Side chain preferences of a minibinder for a CheX-like protein

The target is a chemotaxis phosphatase CheX-like domain-containing protein from Paenibacillus, possibly a single domain of it. Its site is a mostly helical surface of aromatic, methionine, polar and charged residues, with loops and a short stretch of strand alongside. The binder has 65 residues and meets it with two helices. All structures and binding effects here are computed, not measured.

Target sequence: MKLENEYYEAVSRVGSNVLSGYLGMSISPLALREQEAAIDERDVAVLIEMLGQLDGQIICAMNEETAKQIVGRMFGGMEVNQLDEMGWSAIKEFGNWFVSGIATEFSNQGLEVNISHPNVNENEALIVGKQQYIVTPLESEYGIIDIYSLLNVKIAS

Starting binder: KTKEDYEQMLEAFLKVQNKFIDAVDKNGNKPLLKFNQKDKKDFVKRFKKYMDRKLKEQAEEEARN

Computed backbone of the complex, before any changes:
């Protein structure tokens, strides 16, 4: 890993707690890895930028079947056969919920942070950085959710 | 799906959303959520249009069969 830092631990811990606490999902975080973001066009991904004293990007990426099951869970257990316009709206809000939980934790630690509106790969590929991301895989009963994170603290030393 | 099914979907979604809107950090500040009350109202409006369209499509398909 490029840096041993508590912020990626927070992504893993807080991200898992958001999904388990608010959606009732069974979440087991797996070992972190470093990887360039390679979001397959067939996958489902939501990107949110983090701004302020902690600057960067968080991308939640999953395969389509995992996404459909999560959207179904968000809508009270309804079966989702296809991601239509409302399914993609739910994916955007999933990203909002996930990243908001993490940003709130950083704010509670004293960092001034904000988040962008979510961007999804519904119609166009996401514009991602070419550098190595820290990937936090979250294993769920619906499949793996890969959390790609680039996080840089801008606080003066 | 019936109208009641769609209404239950919306209710379930908003129940989770309300947990985030109602959450308070340890300093009394609200969470950093990019889904405010205006966004909630807009989502509800879009969902109801979506529901009406889906129910109309289902009725038309049933009439052809």
């Amino acid at each position: 890993m490029k840096l041993e830092n508590e912020y990626y631990e927070a992504v893993s811990r807080v991200g898992s707690n958001v999904l388990s606490g608010y959606l009732g999902m069974s979440i087991s975080p797996l070992a972190l890895r470093e990887q360039e973001a390679a979001i397959d066009e067939r996958d489902v991904a939501v990107l949110i930028e983090m701004l302020g004293q902690l600057d960067g990007q968080i991308i939640c990426a999953m395969n389509e079947e995992t996404a459909k099951q999560i959207v179904g869970r968000m809508f009270g257990g309804m079966e989702v056969n296809q991601l239509d316009e409302m399914g993609w709206s739910a994916i955007k809000e999933f990203g909002n919920w996930f990243v908001s939980g993490i940003a709130t934790e950083f704010s509670n630690q004293g960092l001034e942070v904000n988040i962008s509106h979510p961007n999804v790969n519904e119609n166009e590929a996401l514009i991602v950085g070419k550098q190595q991301y820290i990937v936090t895989p979250l294993e769920s009963e619906y499949g793996i959710i890969d959390i790609y994170s680039l996080l840089n603290v801008k606080i003066a030393s | 799906k019936t109208k009641e099914d769609y209404e239950q979907m919306l209710e379930a979604f908003l129940k989770v959303q309300n947990k985030f809107i109602d959450a308070v950090d340890k300093n009394g500040n609200k969470p950093l959520l990019k889904f405010n009350q205006k966004d909630k109202k807009d989502f509800v409006k879009r969902f109801k249009k979506y529901m009406d369209r889906k129910l109309k499509e289902q009725a038309e398909e049933e009439a052809r069969n």

In the starting model, binder helix 1 lies against target Y22, F75, M78 and W97. Helix 2 runs from target T104 and V113 toward D84, E85 and M86. Each mutant is made from the running best and compared with it, beginning with this starting binder.

1. With F43Y, the predicted hold of the binder on the target is essentially unchanged. Binder F43, in helix 2, rests against target F75 and M86, whereas tyrosine only grazes those residues and S89. Binder K1 also gains a hydrogen bond to the backbone of target E79. Close packing at position 43 seems dispensable, but the change is not kept.

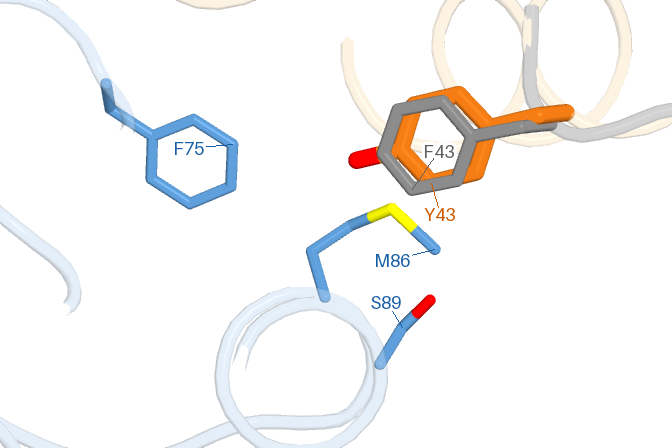
F43Y beside target F75, M86 and S89, with the old side chain gray, the new one orange and target residues blue. Dashes in these pictures mark polar contacts in a single prediction; the text follows the consensus of the predictions, so the two can differ.

2. The binder bearing F13N is predicted to stick to the target worse than the running best. Binder F13, in helix 1, lies among target M74, F75, E93 and W97. Asparagine keeps the backbone hydrogen bond to M74 and adds bonds to that backbone and to E93, but loses W97, while binder F43 comes away from target F75 and M86. The new polar bonds apparently do not repay the lost nonpolar contact.

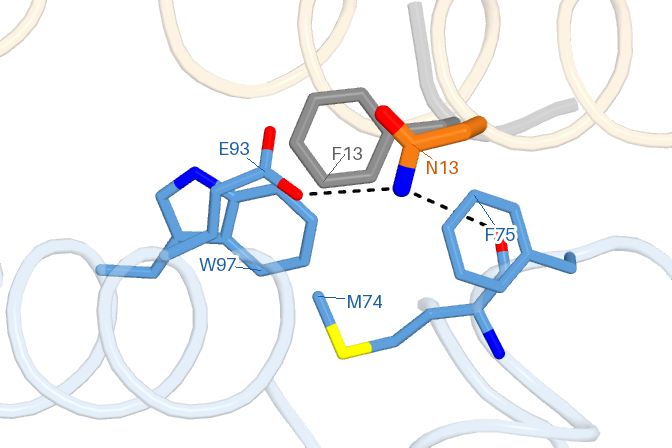
F13N with target M74, F75, E93 and W97.

3. The computed verdict on F47P is greatly reduced binding. Binder F47, in helix 2, covers target F75 and M86, and the mutant cannot be placed reliably on the target. Proline removes the aromatic ring and lacks the backbone NH that a helix uses for hydrogen bonding, so both the contact and the helix may suffer.

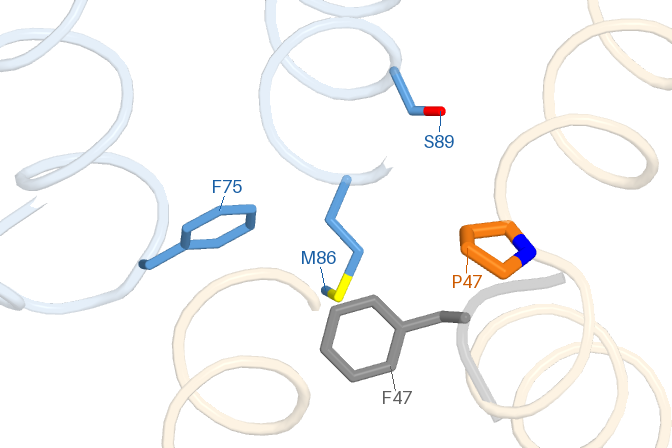
F47P with target F75, M86 and S89.

4. Applied to this binder, R46T is predicted to be about neutral for binding the target. Binder R46, in helix 2, hydrogen bonds to target S89, while the shorter threonine leans on E85 and S89. Elsewhere, binder Y50 loses its hydrogen bond to target D84, and binder K26 gains one to the backbone of target N108. These shifts may roughly cancel, and R46 stays.

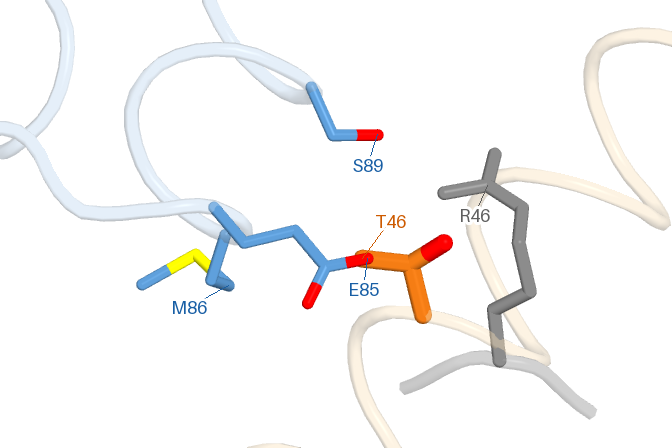
R46T near target E85, M86 and S89.

5. The binder with F13P is expected to bind the target far less avidly than the running best. The original phenylalanine contacts target F75 and W97 and shares a backbone hydrogen bond with M74. No dependable bound arrangement emerges with proline, which probably distorts helix 1 as well as removing a large nonpolar side chain.

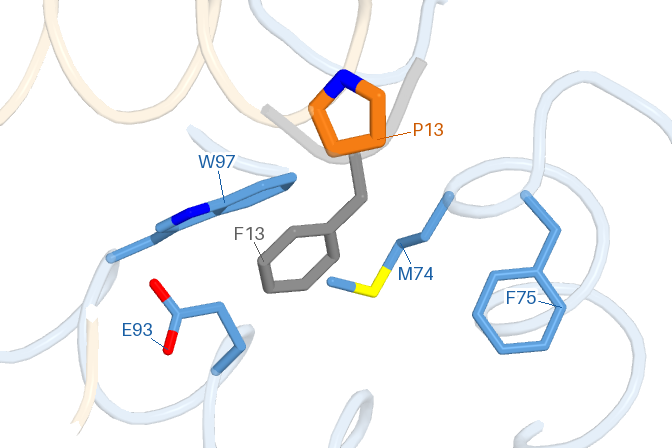
F13P among target M74, F75, E93 and W97.

6. Against the running best, Q17I+Y50K likely loses on predicted binding, and by a wide margin. Binder Q17 in helix 1 lies against target W97, while binder Y50 in helix 2 spans target D84, E85 and M86 and hydrogen bonds to D84. The mutant's placement is uncertain. Lysine might seem suited to that acidic patch, though it lacks tyrosine's broad ring, but neither change is tested alone and the blame cannot be assigned.

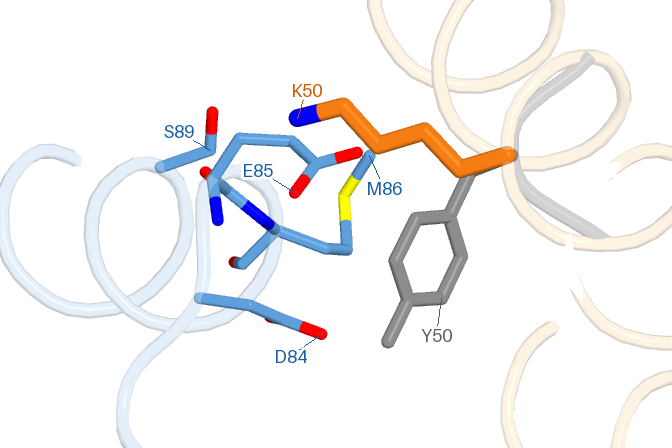
Y50K laid onto the earlier design's pose, with target D84, E85, M86 and S89.

7. With F47L, the modelled hold of the binder on the target loosens sharply. Leucine still reaches target F75 and M86, and the shifts elsewhere are modest, such as binder P31 replacing L32 against target A103. The contacts do not explain so large a loss. This patch may need the size and flat shape of phenylalanine, beyond simple hydrophobicity.

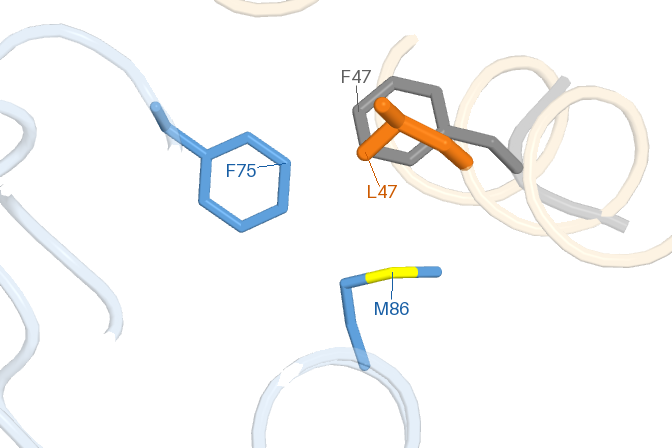
F47L against target F75 and M86.

8. The binder bearing F47D is predicted to stick to the target far worse than the running best. It has no trustworthy docked position to inspect. Aspartate would put a short, charged side chain where the ring meets nonpolar target F75 and M86, and stripping water from a charge is costly. Like proline and leucine, it probably cannot fill the ring's place.

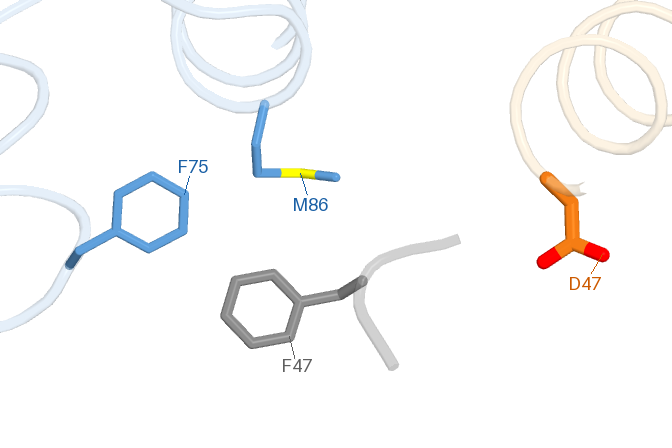
F47D laid onto the earlier design's pose, beside target F75 and M86.

9. The computed verdict on Q17R+L33P is reduced binding. Arginine at binder position 17 keeps glutamine's contact with target W97. In helix 2, binder L33 touches target S100, but proline finds no lasting partner, and neighbouring L32 loses target A103. That makes the proline the more plausible cause, although the pair does not isolate it.

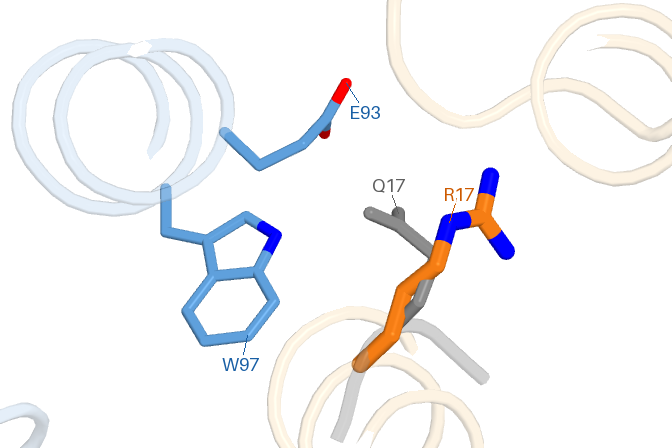
Q17R with target E93 and W97.

10. Applied to this binder, F20L+F43H is predicted to be beneficial for binding the target. In helix 1, leucine keeps target Y22 and W97 while trading V18 for S100. In helix 2, histidine meets target E93 instead of F75 and M86, pairing a polar ring with an acid. Binder N27 and L32 gain contact with target T104 and I115 respectively, and binder N29 hydrogen bonds to the backbone of target V113. The binder may be settling more comfortably, though neither change can take sole credit. Both are carried forward in the new running best.

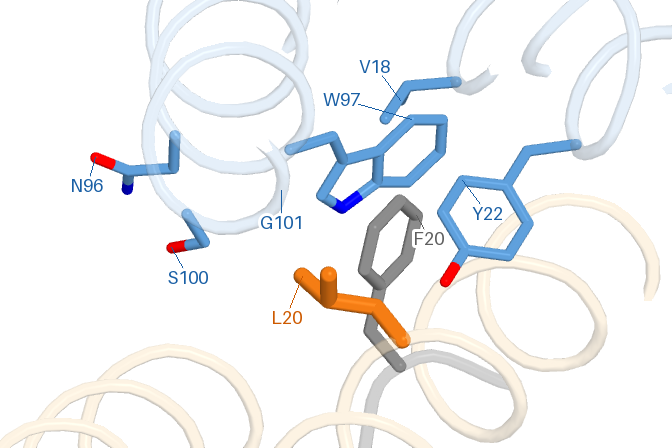
F20L with target V18, Y22, N96, W97, S100 and G101.

11. The binder with A12N+N27I is expected to bind the target about as avidly as the running best. Both changes lie in helix 1. Asparagine at 12 keeps alanine's contact with target F75, bonds to its backbone and reaches G76. Isoleucine at 27 gives up a hydrogen bond to target N108 and lies along T104, S107 and N108. Binder F13 also loses its backbone bond to target M74. The trades appear to balance, and neither change is kept.

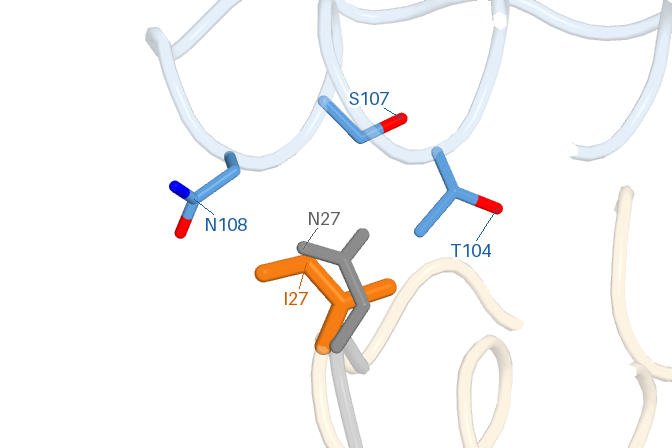
N27I beside target T104, S107 and N108.

12. Against the running best, Q17K+K19Q likely loses heavily on predicted binding. In helix 1, binder Q17 by now hydrogen bonds to target W97, and lysine abandons that residue for a salt bridge with E93. Binder position 19 touches target Y22 either way, while binder L20 and N27 lose target S100 and T104 respectively. Leaving W97 may be the problem, but K19Q could contribute. A new salt bridge is no guarantee of a gain.

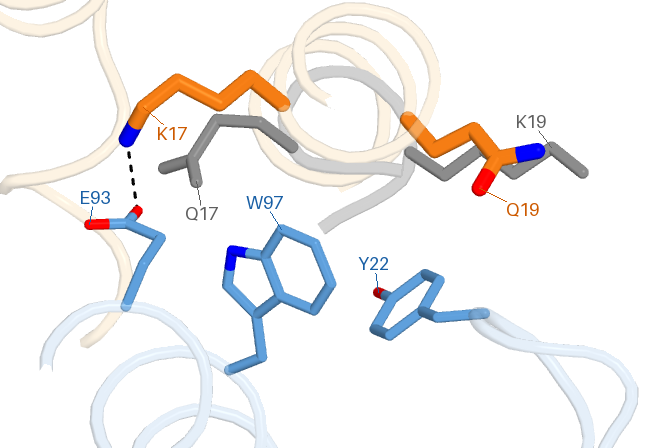
Q17K+K19Q with target Y22, E93 and W97.

13. With F13N+R53Y, the predicted hold of the binder on the target loosens greatly. The changes remove the helix 1 ring beside target F75 and W97, along with the helix 2 charge that pairs with target E85. No reliable complex is modelled. F13N is already unfavorable alone in the starting binder, and losing the salt bridge may add to the damage.

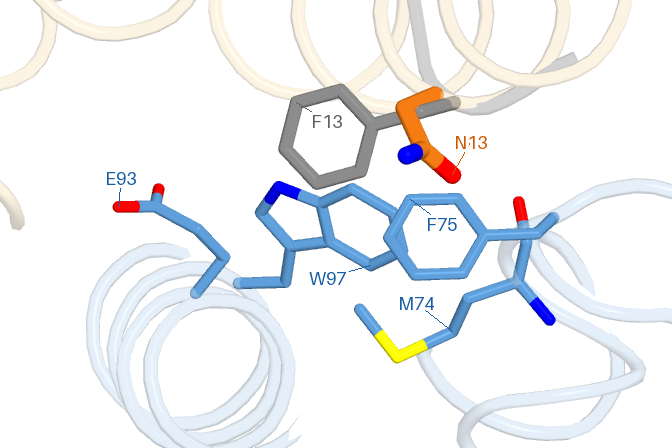
F13N laid onto the earlier design's pose, with target M74, F75, E93 and W97.

14. The binder bearing L32R is predicted to stick to the target much worse than the running best. Binder L32, early in helix 2, nestles against target S100 and I115. Arginine only skims target E112 through I115, forming no salt bridge with the acid. Binder N29 loses its bond to target V113, and binder F35 loses target S116 and H117. A compact nonpolar residue here seems to keep its neighbours seated as well.

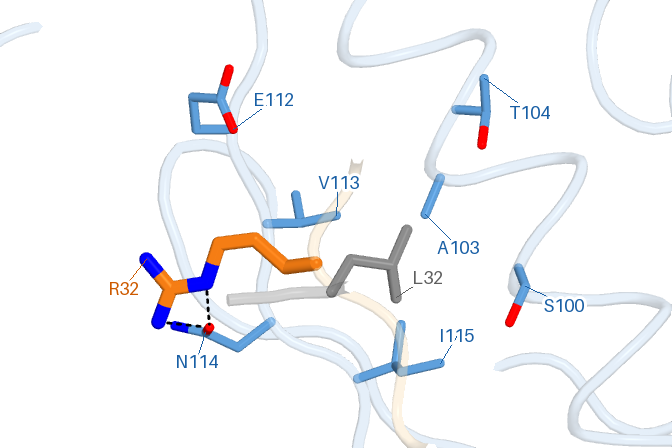
L32R near target S100, A103, T104 and E112 through I115.

15. The computed verdict on L20W+F35S is sharply reduced binding. Tryptophan in helix 1 keeps target Y22 and W97 and reaches V18 and G101, but leaves S100. Binder F35, in helix 2, spreads across target N96, I115, S116 and H117, whereas serine makes no persistent contact. Binder N36 also loses its hydrogen bond to target S100, and binder R46 its salt bridge with target E93. Crowding at 20, a gap at 35, or both could be responsible.

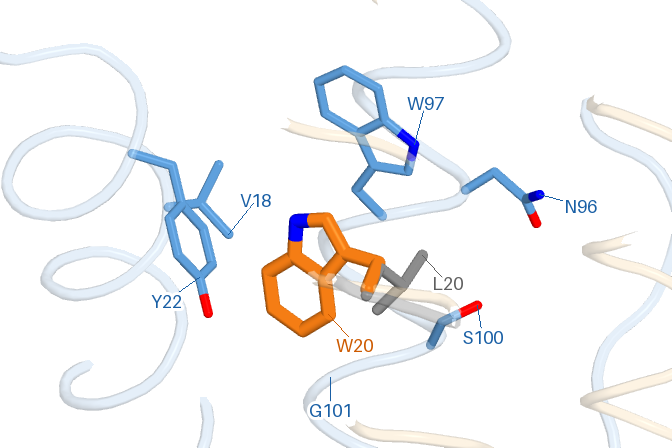
L20W with target V18, Y22, N96, W97, S100 and G101.

16. Applied to this binder, M9G is predicted to be roughly neutral for binding the target. Binder M9, in helix 1, lies on target F75 and M78, while glycine just brushes these and M74. Since glycine removes the side chain and generally destabilizes helices, the tie suggests that this contact contributes little. The running best keeps M9.

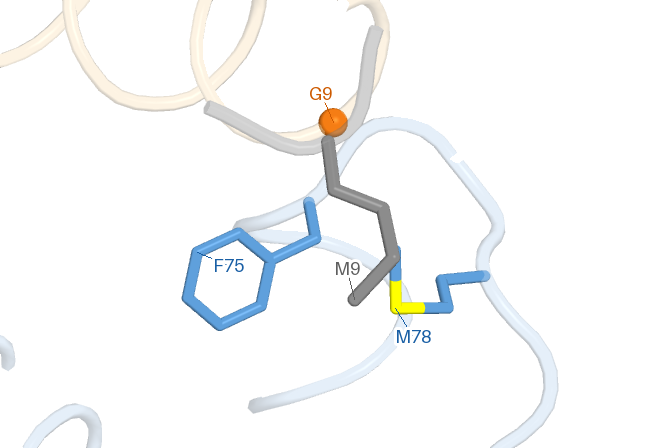
M9G beside target F75 and M78.

17. The binder with R53H is expected to bind the target far less avidly than the running best. Binder R53, in helix 2, forms a salt bridge with target E85, and the mutant has no well-defined placement. Histidine is shorter and mostly uncharged at neutral pH, so this single change suggests that arginine's reach and charge matter here.

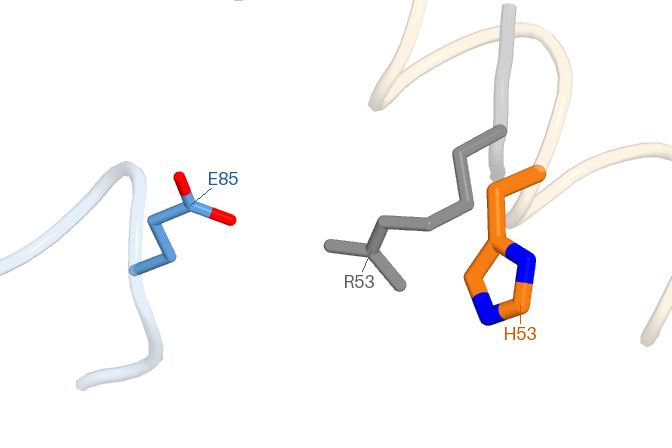
R53H with target E85.

18. Against the running best, D39R likely wins on predicted binding. Binder D39, in helix 2, hydrogen bonds to target N96 but puts a negative charge near target E93. Arginine instead forms a salt bridge with E93, hydrogen bonds to H117 and rests on P118. Turning repulsion into attraction plausibly explains the gain, even though binder F13 loses its contacts with target M74 and F75. The change is kept.

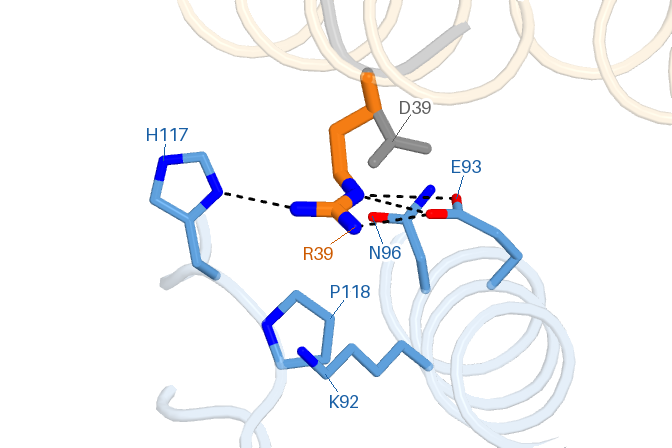
D39R with target K92, E93, N96, H117 and P118.

The best design overall is the starting binder with F20L+D39R+F43H. Its predicted binding is far better than that of the start, and its interface is modelled with confidence.

Final binder: KTKEDYEQMLEAFLKVQNKLIDAVDKNGNKPLLKFNQKRKKDHVKRFKKYMDRKLKEQAEEEARN

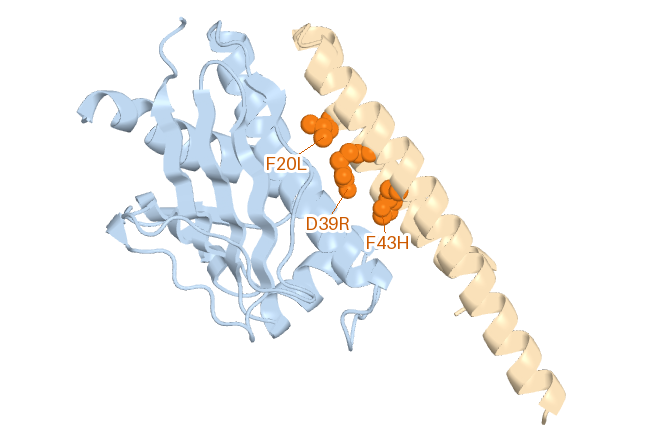
The whole final complex, with the target pale blue, the binder pale orange and the side chains that differ from the start as orange spheres.

For this target, the predictions favor well-fitted nonpolar side chains at a few binder positions: phenylalanine at 47 against target M86, phenylalanine at 13 against target W97, and leucine at 32 against target I115. They also favor long, positive side chains opposite the target's acids, with binder R39 facing E93 and binder R53 facing E85. Binder L20 and H43 are favored as a pair. Glutamine at 17 and the aromatic residues at 35 and 50 look worth keeping, although that evidence comes only from paired changes.

Binder positions 9, 43 and 46 tolerate the substitutions tried, as do 12 and 27 when changed together. The predictions argue against proline within either helix, smaller replacements for the rings at 13 and 47, charged residues at the nonpolar contacts of 32 and 47, an acid next to target E93, and loss of the positive charge opposite target E85.